Engineer: The target is a carboxypeptidase regulatory-like domain-containing protein from Acidobacteriota. Its site combines a largely hydrophobic helical stretch with strands carrying polar, charged and nonpolar side chains. The binder is a 64-residue minibinder.

Target sequence: MTMKRLLRTLRTALTVTALLVPATLLLHPAHAAGQAATFRSVTGDVTSKGGAKVKGAVVHLKDTKSLSQRSYITADDGQFKFGQLSTGTDYEVWADLNGEKSAVKTLSSFDNKNAMEISLKMPN

Starting binder: SDKDEAISLLNQIDENLELAMSNIKAQKAGTSSGRKRRTYSEALRTLSGLAKEANRILLEVAAA

This is the structural model for those sequences.
């Protein structure tokens, strides 16, 4: 598959999945406006040892109960975000670039913040 | 670049899938109908599979 054909497929997939969000929300009971307070989010950046923002790092998020993982790849700003996190489980977060990994940070279920901000530092 | 655009699209696709799954989980929790719960569980399985596939493609793009 060529990169241009991949991009066409991804643009279509984005459109389809973007329509799923409001469609699934409209099926929600009358208290849907209050449900957002039951989720956590984490944002942050990936920096080199020298403090520069790291593009292209794969940030992994692991749910320690279900063992499921999500990934986010940093852009030029070195930033990542994960929304729709459970308040009832601990998560582990680390960055990977070219086989080198940051230290693992734990997002405790006992933290009283729903919006967390962290920094992941690469060993080099 | 085309690689940067693919990564951005995949990040956005993943977020949309997670939001859709979160909405369906809320619907499943709010119903006692066994038939509706099975339907929601099947939808969640399908969306979870798509999210795993999107994550694999993301990692392949990152490695290229």
């Amino acid at each position: 598959m060529t990169m241009k054909r991949l991009l066409r497929t991804l643009r279509t997939a984005l459109t389809v999945t973007a329509l799923l969000v409001p469609a699934t929300l409209l099926l929600h009971p009358a208290h849907a406006a209050g449900q957002a307070a039951t989720f956590r989010s984490v944002t942050g950046d990936v920096t080199s040892k020298g403090g520069a923002k790291v593009k292209g790092a794969v940030v992994h998020l692991k749910d320690t109960k279900s063992l499921s993982q999500r990934s986010y790849i940093t852009a030029d700003d070195g930033q990542f975000k994960f929304g729709q996190l459970s308040t009832g489980t601990d998560y582990e977060v680390w960055a990977d670039l070219n086989g080198e990994k940051s230290a693992v940070k734990t997002l405790s279920s006992f933290d009283n913040k729903n919006a967390m901000e962290i920094s992941l530092k690469m060993p080099n | 670049s085309d690689k940067d655009e693919a990564i951005s699209l995949l990040n956005q696709i993943d977020e949309n899938l997670e939001l859709a799954m979160s909405n369906i989980k809320a619907q499943k929790a709010g119903t006692s109908s066994g038939r509706k719960r099975r339907t929601y569980s099947e939808a969640l399985r399908t969306l979870s599979g798509l999210a795993k596939e999107a994550n694999r493609i993301l990692l392949e793009v990152a490695a290229a």

Analyst: Every structure and binding outcome here is a computed prediction, with no experimental measurement behind it.

Engineer: What comes of changing the binder's alanine 26 to valine and asparagine 55 to arginine?

Analyst: Predicted affinity is far higher, and this variant becomes the current lead. On binder helix 1, Ala26 only grazes target His28, whereas Val26 rests against His28 and Phe39. On helix 2, Asn55 hydrogen-bonds to target Ser71, while the longer Arg55 also bonds to His60 and Gln69 and lies against Arg70. Either mutation, or both, could account for the gain.

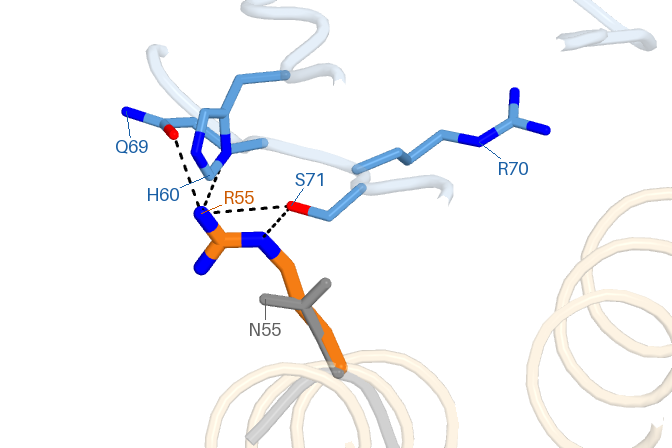
Asparagine 55 to arginine beside target His60, Gln69, Arg70 and Ser71, with the old side chain gray, the new one orange and target residues blue. Throughout, dashed lines are the polar contacts of just the one model drawn; the text counts only contacts that most of the models share.

Engineer: And glutamate 18 to glutamine, on helix 1?

Analyst: It is predicted to bind far more weakly, so the lead stands. Glu18 touches target Gln84 and forms a salt bridge with Arg70. Neutral glutamine keeps only a packing contact with Arg70. Losing the charge pair may matter in this particular sequence.

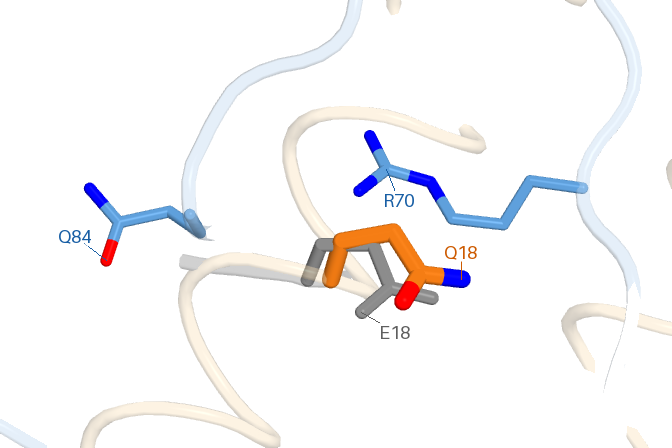
Glutamate 18 to glutamine, with target Arg70 and Gln84.

Engineer: What about alanine 6 to tryptophan?

Analyst: Predicted affinity is about the same, and alanine stays. Early in helix 1, Ala6 skims target Met3, Leu7 and Leu10. The large ring presses against target Leu7 and Arg11, but the binder shifts and its Asp2 and Glu5 lose their packing on Leu7. Gains and losses may cancel.

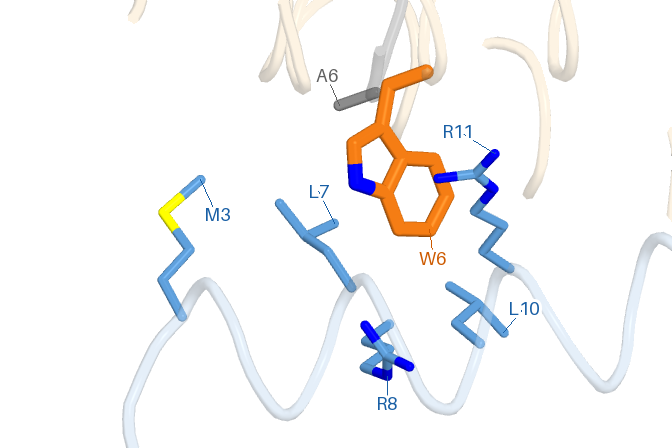
Alanine 6 to tryptophan, with target Met3, Leu7, Leu10 and Arg11.

Engineer: Suppose glutamine 12 to lysine accompanies glutamate 18 to glutamine.

Analyst: The pair is predicted to bind more tightly, and both mutations enter the current lead. Binder residue 12, on helix 1, touches target Leu14 before and after. Gln18 gives up the salt bridge but stays against target Arg70 and Gln84. Since Gln18 alone fares badly, Lys12 appears to make the difference, though the contacts do not show how.

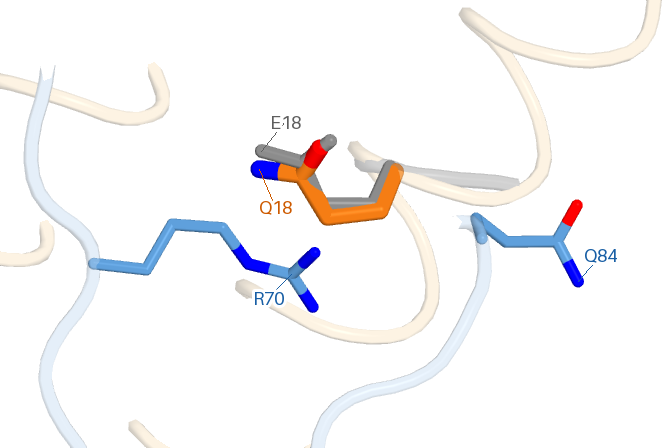
Glutamate 18 to glutamine beside target Arg70 and Gln84.

Engineer: How about lysine 3 to glutamate with glutamate 15 to proline, both in helix 1?

Analyst: There is little change in predicted affinity, and neither is kept. Glu3 settles against target Met3, which Lys3 hardly reaches. Pro15 loses the salt bridge to target Lys81 and finds no lasting partner. That bridge may be dispensable, or the other mutation may compensate.

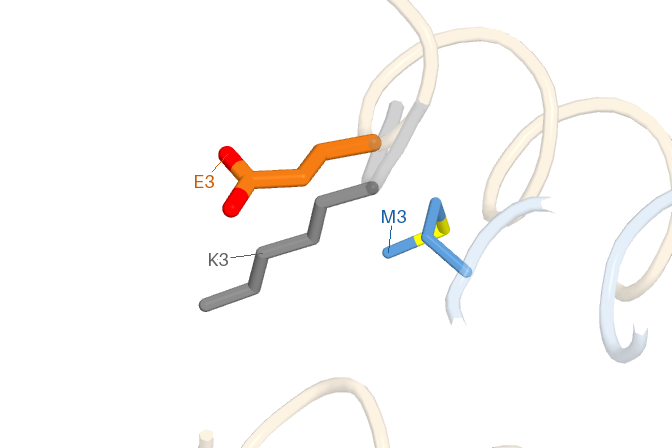
Lysine 3 to glutamate, with target Met3.

Engineer: Further along that helix, leucine 19 to lysine and alanine 20 to leucine?

Analyst: This variant is predicted to bind about as tightly as the current lead, which stays. Lys19 retains leucine's contact with target Gln84 but loses Val21, and binder residue 20 trades target Leu20 for Leu26. Helix 2 picks up contacts with the target helix while binder Glu5 loses its bridge to target Arg11, suggesting an even exchange.

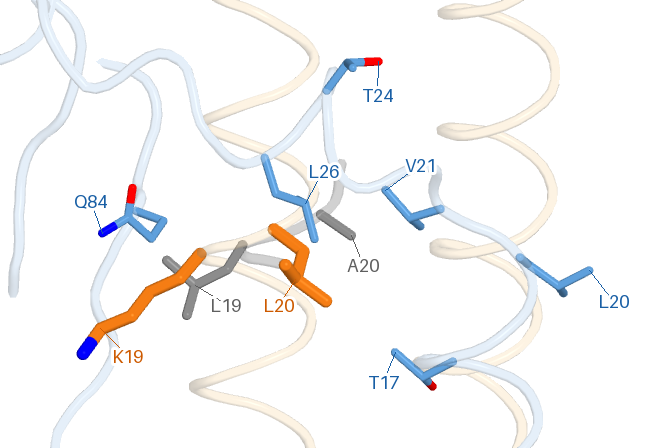
Leucine 19 to lysine and alanine 20 to leucine, with target Leu20, Val21, Leu26 and Gln84.

Engineer: What happens with serine 22 to alanine and arginine 55 to asparagine?

Analyst: Predicted affinity is lower, so both are dropped. On helix 1, Ala22 still meets target Phe39 and Gln84 but lacks the hydroxyl that bonds to Gln84. Asn55 holds target Ser71 and loses His60, Gln69 and Arg70. Both mutations remove hydrogen bonds, so either could be responsible.

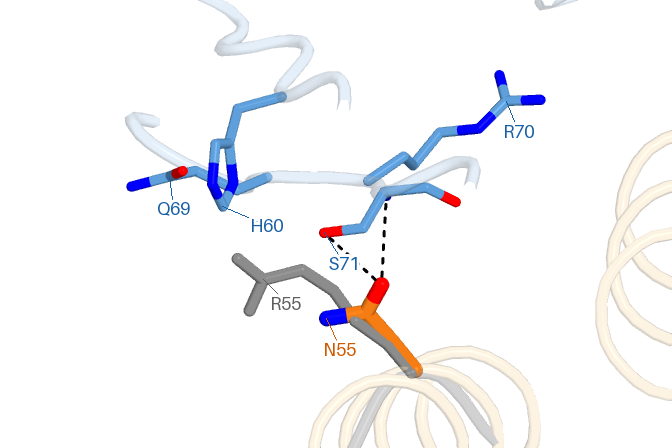
Arginine 55 to asparagine, with target His60, Gln69, Arg70 and Ser71.

Engineer: And asparagine 11 to isoleucine with alanine 20 to asparagine, on helix 1?

Analyst: The variant is predicted to bind far more weakly and is set aside. It has no reliable placement, so its contacts are unknown. In the current lead, Asn11 lies against target Tyr72 and hydrogen-bonds to the backbone of Ile73, which an isoleucine side chain cannot do. Binder Ala20 faces target Leu20, where a polar amide may fit poorly.

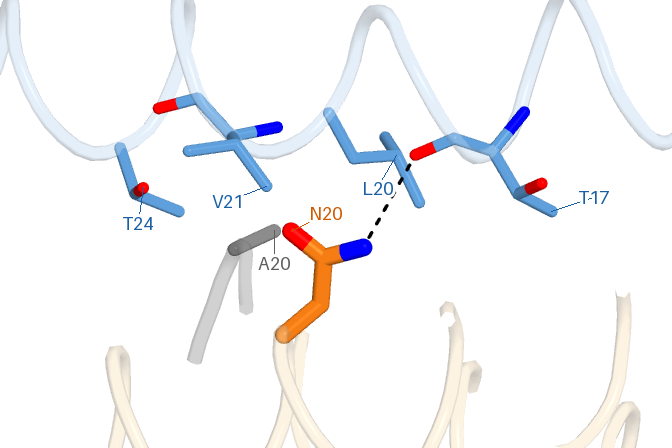
Alanine 20 to asparagine, with target Thr17, Leu20, Val21 and Thr24.

Engineer: What does asparagine 11 to glutamine do?

Analyst: Predicted affinity is higher, and Gln11 joins the current lead. It preserves both the contact with target Tyr72 and the bond to the Ile73 backbone. Elsewhere, binder Ala62 gains target Ile73, while binder Leu9 loses target Leu14. The extra methylene may let the amide bond with better geometry, but the contacts alone do not settle that.

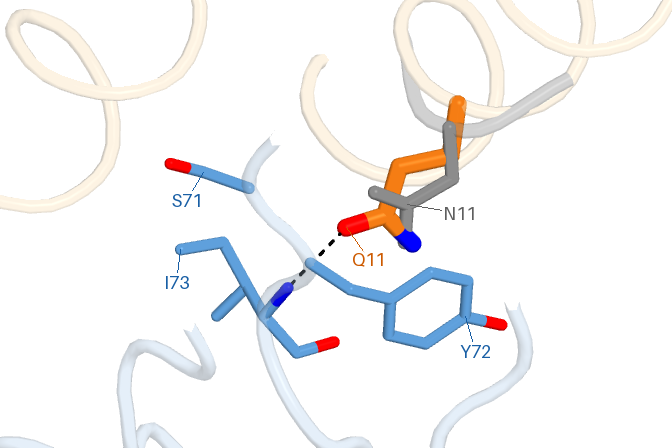
Asparagine 11 to glutamine, with target Ser71, Tyr72 and Ile73.

Engineer: On helix 2, leucine 58 to valine?

Analyst: Predicted affinity hardly moves, and leucine is retained. Leu58 sits against target Ser71 and Ile73, while the shorter valine just brushes Ile73. Binder Asp14 also loses its salt bridge to target Arg70. New packing between binder Gln11 and target Ile73 may make up for this.

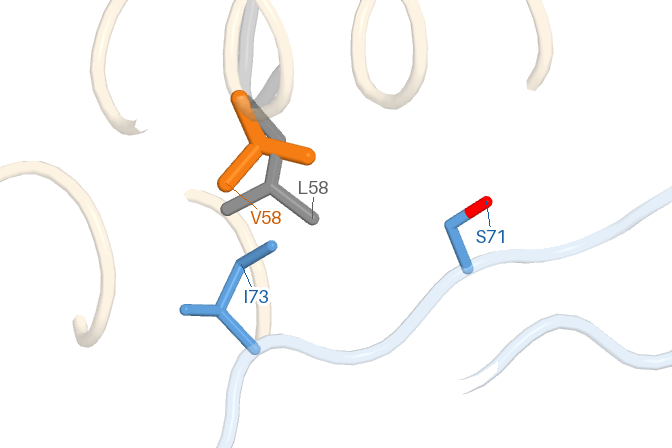
Leucine 58 to valine, with target Ser71 and Ile73.

Engineer: What about glutamate 15 to glutamine plus leucine 17 to tryptophan?

Analyst: Predicted affinity is far lower, leaving the lead unchanged. No dependable bound arrangement emerges. In the lead's helix 1, Glu15 pairs with target Lys81 and Leu17 rests on target Thr17. The Pro15 variant tolerates losing that charge pair, so crowding by tryptophan seems the likelier cause, although no variant isolates it.

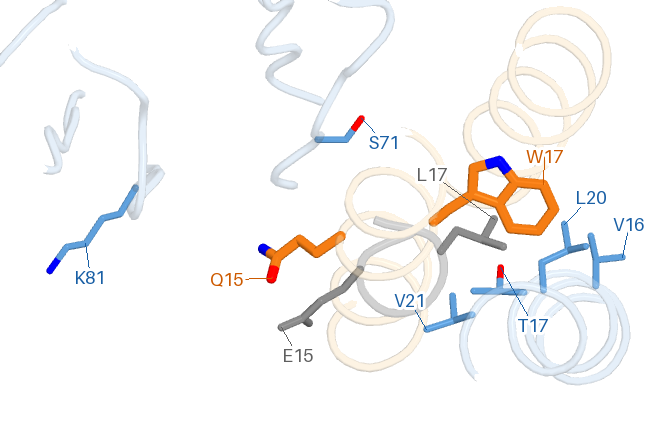
Glutamate 15 to glutamine and leucine 17 to tryptophan, with target Thr17, Leu20 and Lys81.

Engineer: How do glutamine 27 to alanine and arginine 55 to glutamine fare?

Analyst: Predicted affinity is essentially level, and neither is adopted. Late in helix 1, Ala27 loses the hydrogen bond to the backbone of target Leu27 but touches Leu27 and His28. Gln55 gives up target His60 and Gln69, yet still lies along Arg70 and Ser71 and bonds to the Ser71 backbone. Another long polar side chain can apparently serve here, at least alongside Ala27.

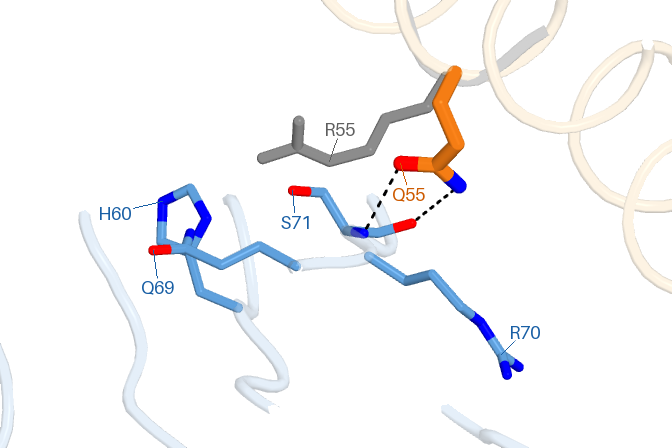
Arginine 55 to glutamine, with target His60, Gln69, Arg70 and Ser71.

Engineer: And isoleucine 7 to methionine with leucine 10 to proline?

Analyst: That variant is predicted to bind far more weakly and is not kept. Its position on the target is uncertain. In the current lead, Ile7 meets target Ile73 and Leu10 meets the target's own Leu10, linking helix 1 to both parts of the site. Proline could disrupt that helix, though methionine may share the blame.

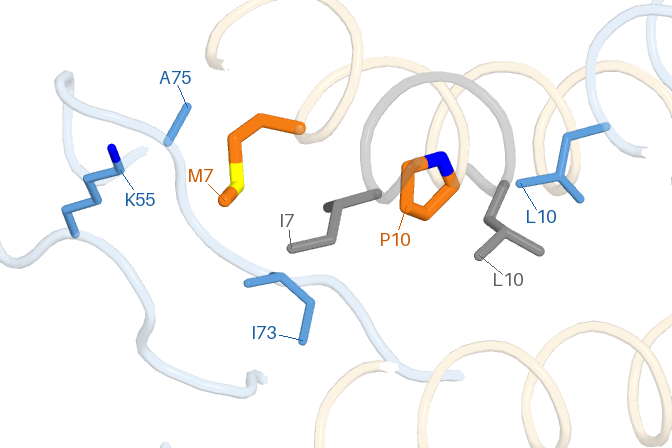
Isoleucine 7 to methionine and leucine 10 to proline, overlaid on the earlier design's pose, with target Leu10, Lys55, Ile73 and Ala75.

Engineer: What of isoleucine 13 to glutamate and leucine 59 to arginine?

Analyst: Predicted affinity is much lower, so the lead holds. The variant has no trustworthy pose. Ile13, on helix 1, nestles among target Leu10, Ala13 and Leu14, where burying a charge would probably be costly. Leu59, on helix 2, only skirts target Val58, His60 and Ser71, but an effect from arginine cannot be excluded.

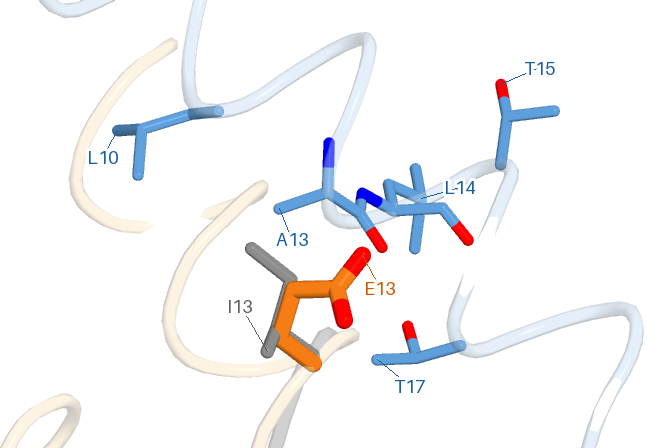
Isoleucine 13 to glutamate, overlaid on the earlier design's pose, with target Leu10, Ala13 and Leu14.

Engineer: Take aspartate 2 to tyrosine together with arginine 55 to tyrosine.

Analyst: The result is predicted to bind far more weakly, and neither mutation carries forward. At the start of helix 1, Asp2 touches target Met3 and Leu7 and pairs with Lys4, whereas Tyr2 has no stable partner. Tyr55 lies against target Arg70 and Ser71 without arginine's hydrogen bonds. The binder also shifts and loses packing on target Leu7, Leu10 and Leu14, perhaps because those polar links help position it.

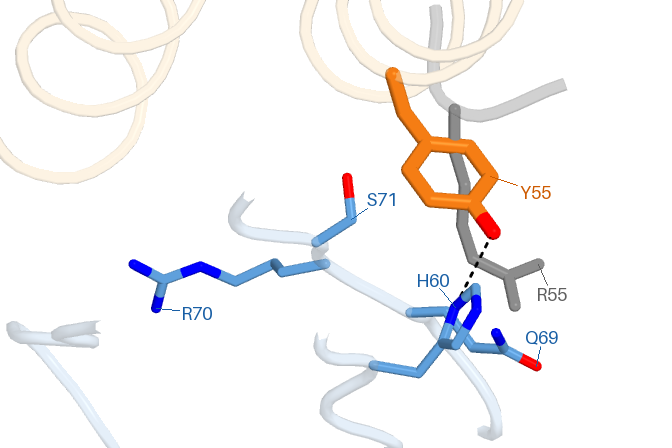
Arginine 55 to tyrosine, with target His60, Gln69, Arg70 and Ser71.

Engineer: What follows from glutamine 27 to tryptophan and alanine 62 to methionine?

Analyst: Predicted affinity is far lower, and the lead is unchanged. Trp27 bonds to the target backbone at Thr24 in place of Leu27, and touches Leu27 and His28. Near the end of helix 2, residue 62 leaves target Ile73 for Lys55 and Ala75. Binder Ile7 also loses Ile73, and the salt bridges from binder Asp4 and Asp14 to target Lys55 and Arg70 disappear. The added bulk may displace existing contacts.

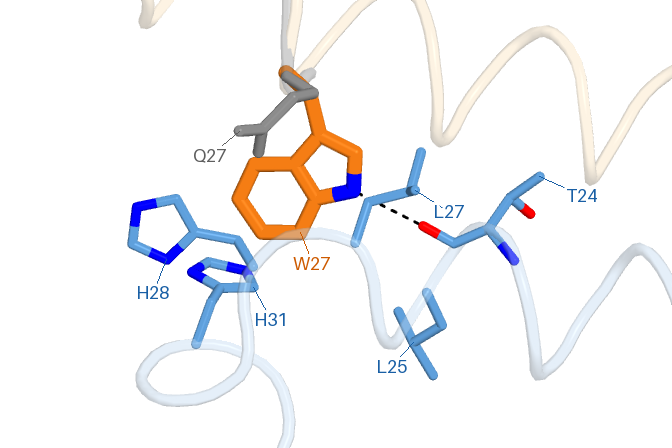
Glutamine 27 to tryptophan, with the old binder overlaid on the new pose beside target Thr24, Leu27 and His28.

Engineer: And aspartate 4 to glutamate with glutamine 18 to threonine, in helix 1?

Analyst: This variant is predicted to bind more weakly and is left behind. Glu4 keeps the salt bridge to target Lys55, and Thr18 still touches target Arg70 and Gln84. The contacts do not explain the drop, although threonine is generally less suited to helices than glutamine.

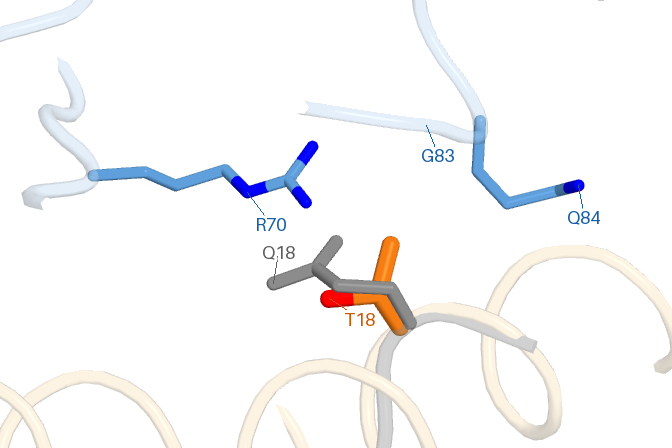
Glutamine 18 to threonine, with target Arg70, Gly83 and Gln84.

Engineer: Which design ranks highest overall?

Analyst: The current lead, which is predicted to bind far more tightly than the start. It carries asparagine 11 to glutamine, glutamine 12 to lysine, glutamate 18 to glutamine, alanine 26 to valine and asparagine 55 to arginine.

Its sequence: SDKDEAISLLQKIDENLQLAMSNIKVQKAGTSSGRKRRTYSEALRTLSGLAKEARRILLEVAAA

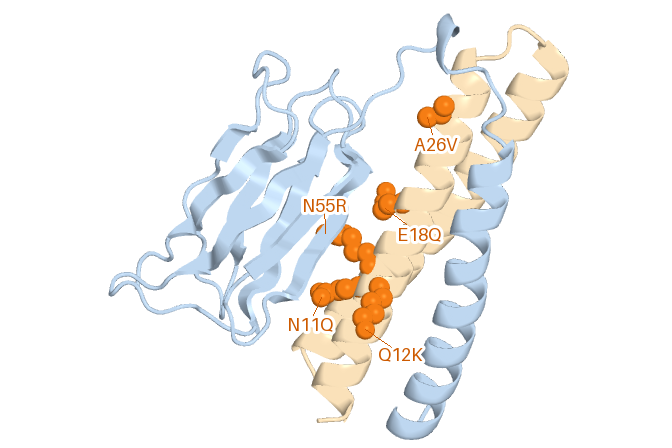
The whole final complex, with the target pale blue, the binder pale orange and side chains that differ from the start as orange spheres.

Engineer: So what does this target want from a binder?

Analyst: The predictions favor an intact helix 1 with nonpolar Leu10, Ile13, Leu17 and Ala20 facing the target helix, Ile7 against target Ile73, and Val26 against target His28 and Phe39. Along the strands they favor hydrogen bonding: glutamine at binder position 11 for the target's Ile73 backbone, possibly serine at 22 for target Gln84, and a long polar residue at 55 for target Ser71. Binder Gln18 is favored with Lys12 but not alone. Acidic binder residues 2, 4, 5, 14 and 15 pair with target lysines and arginines, though the bridges from 5, 14 and 15 each vanish in a variant of similar predicted affinity.

The predictions disfavor variants with proline at binder position 10, isoleucine at 11, a charge at 13, asparagine at 20, aromatic rings at 2, 17, 27 or 55, or methionine at 62. Each of those appears alongside another mutation, so its individual cost remains an inference.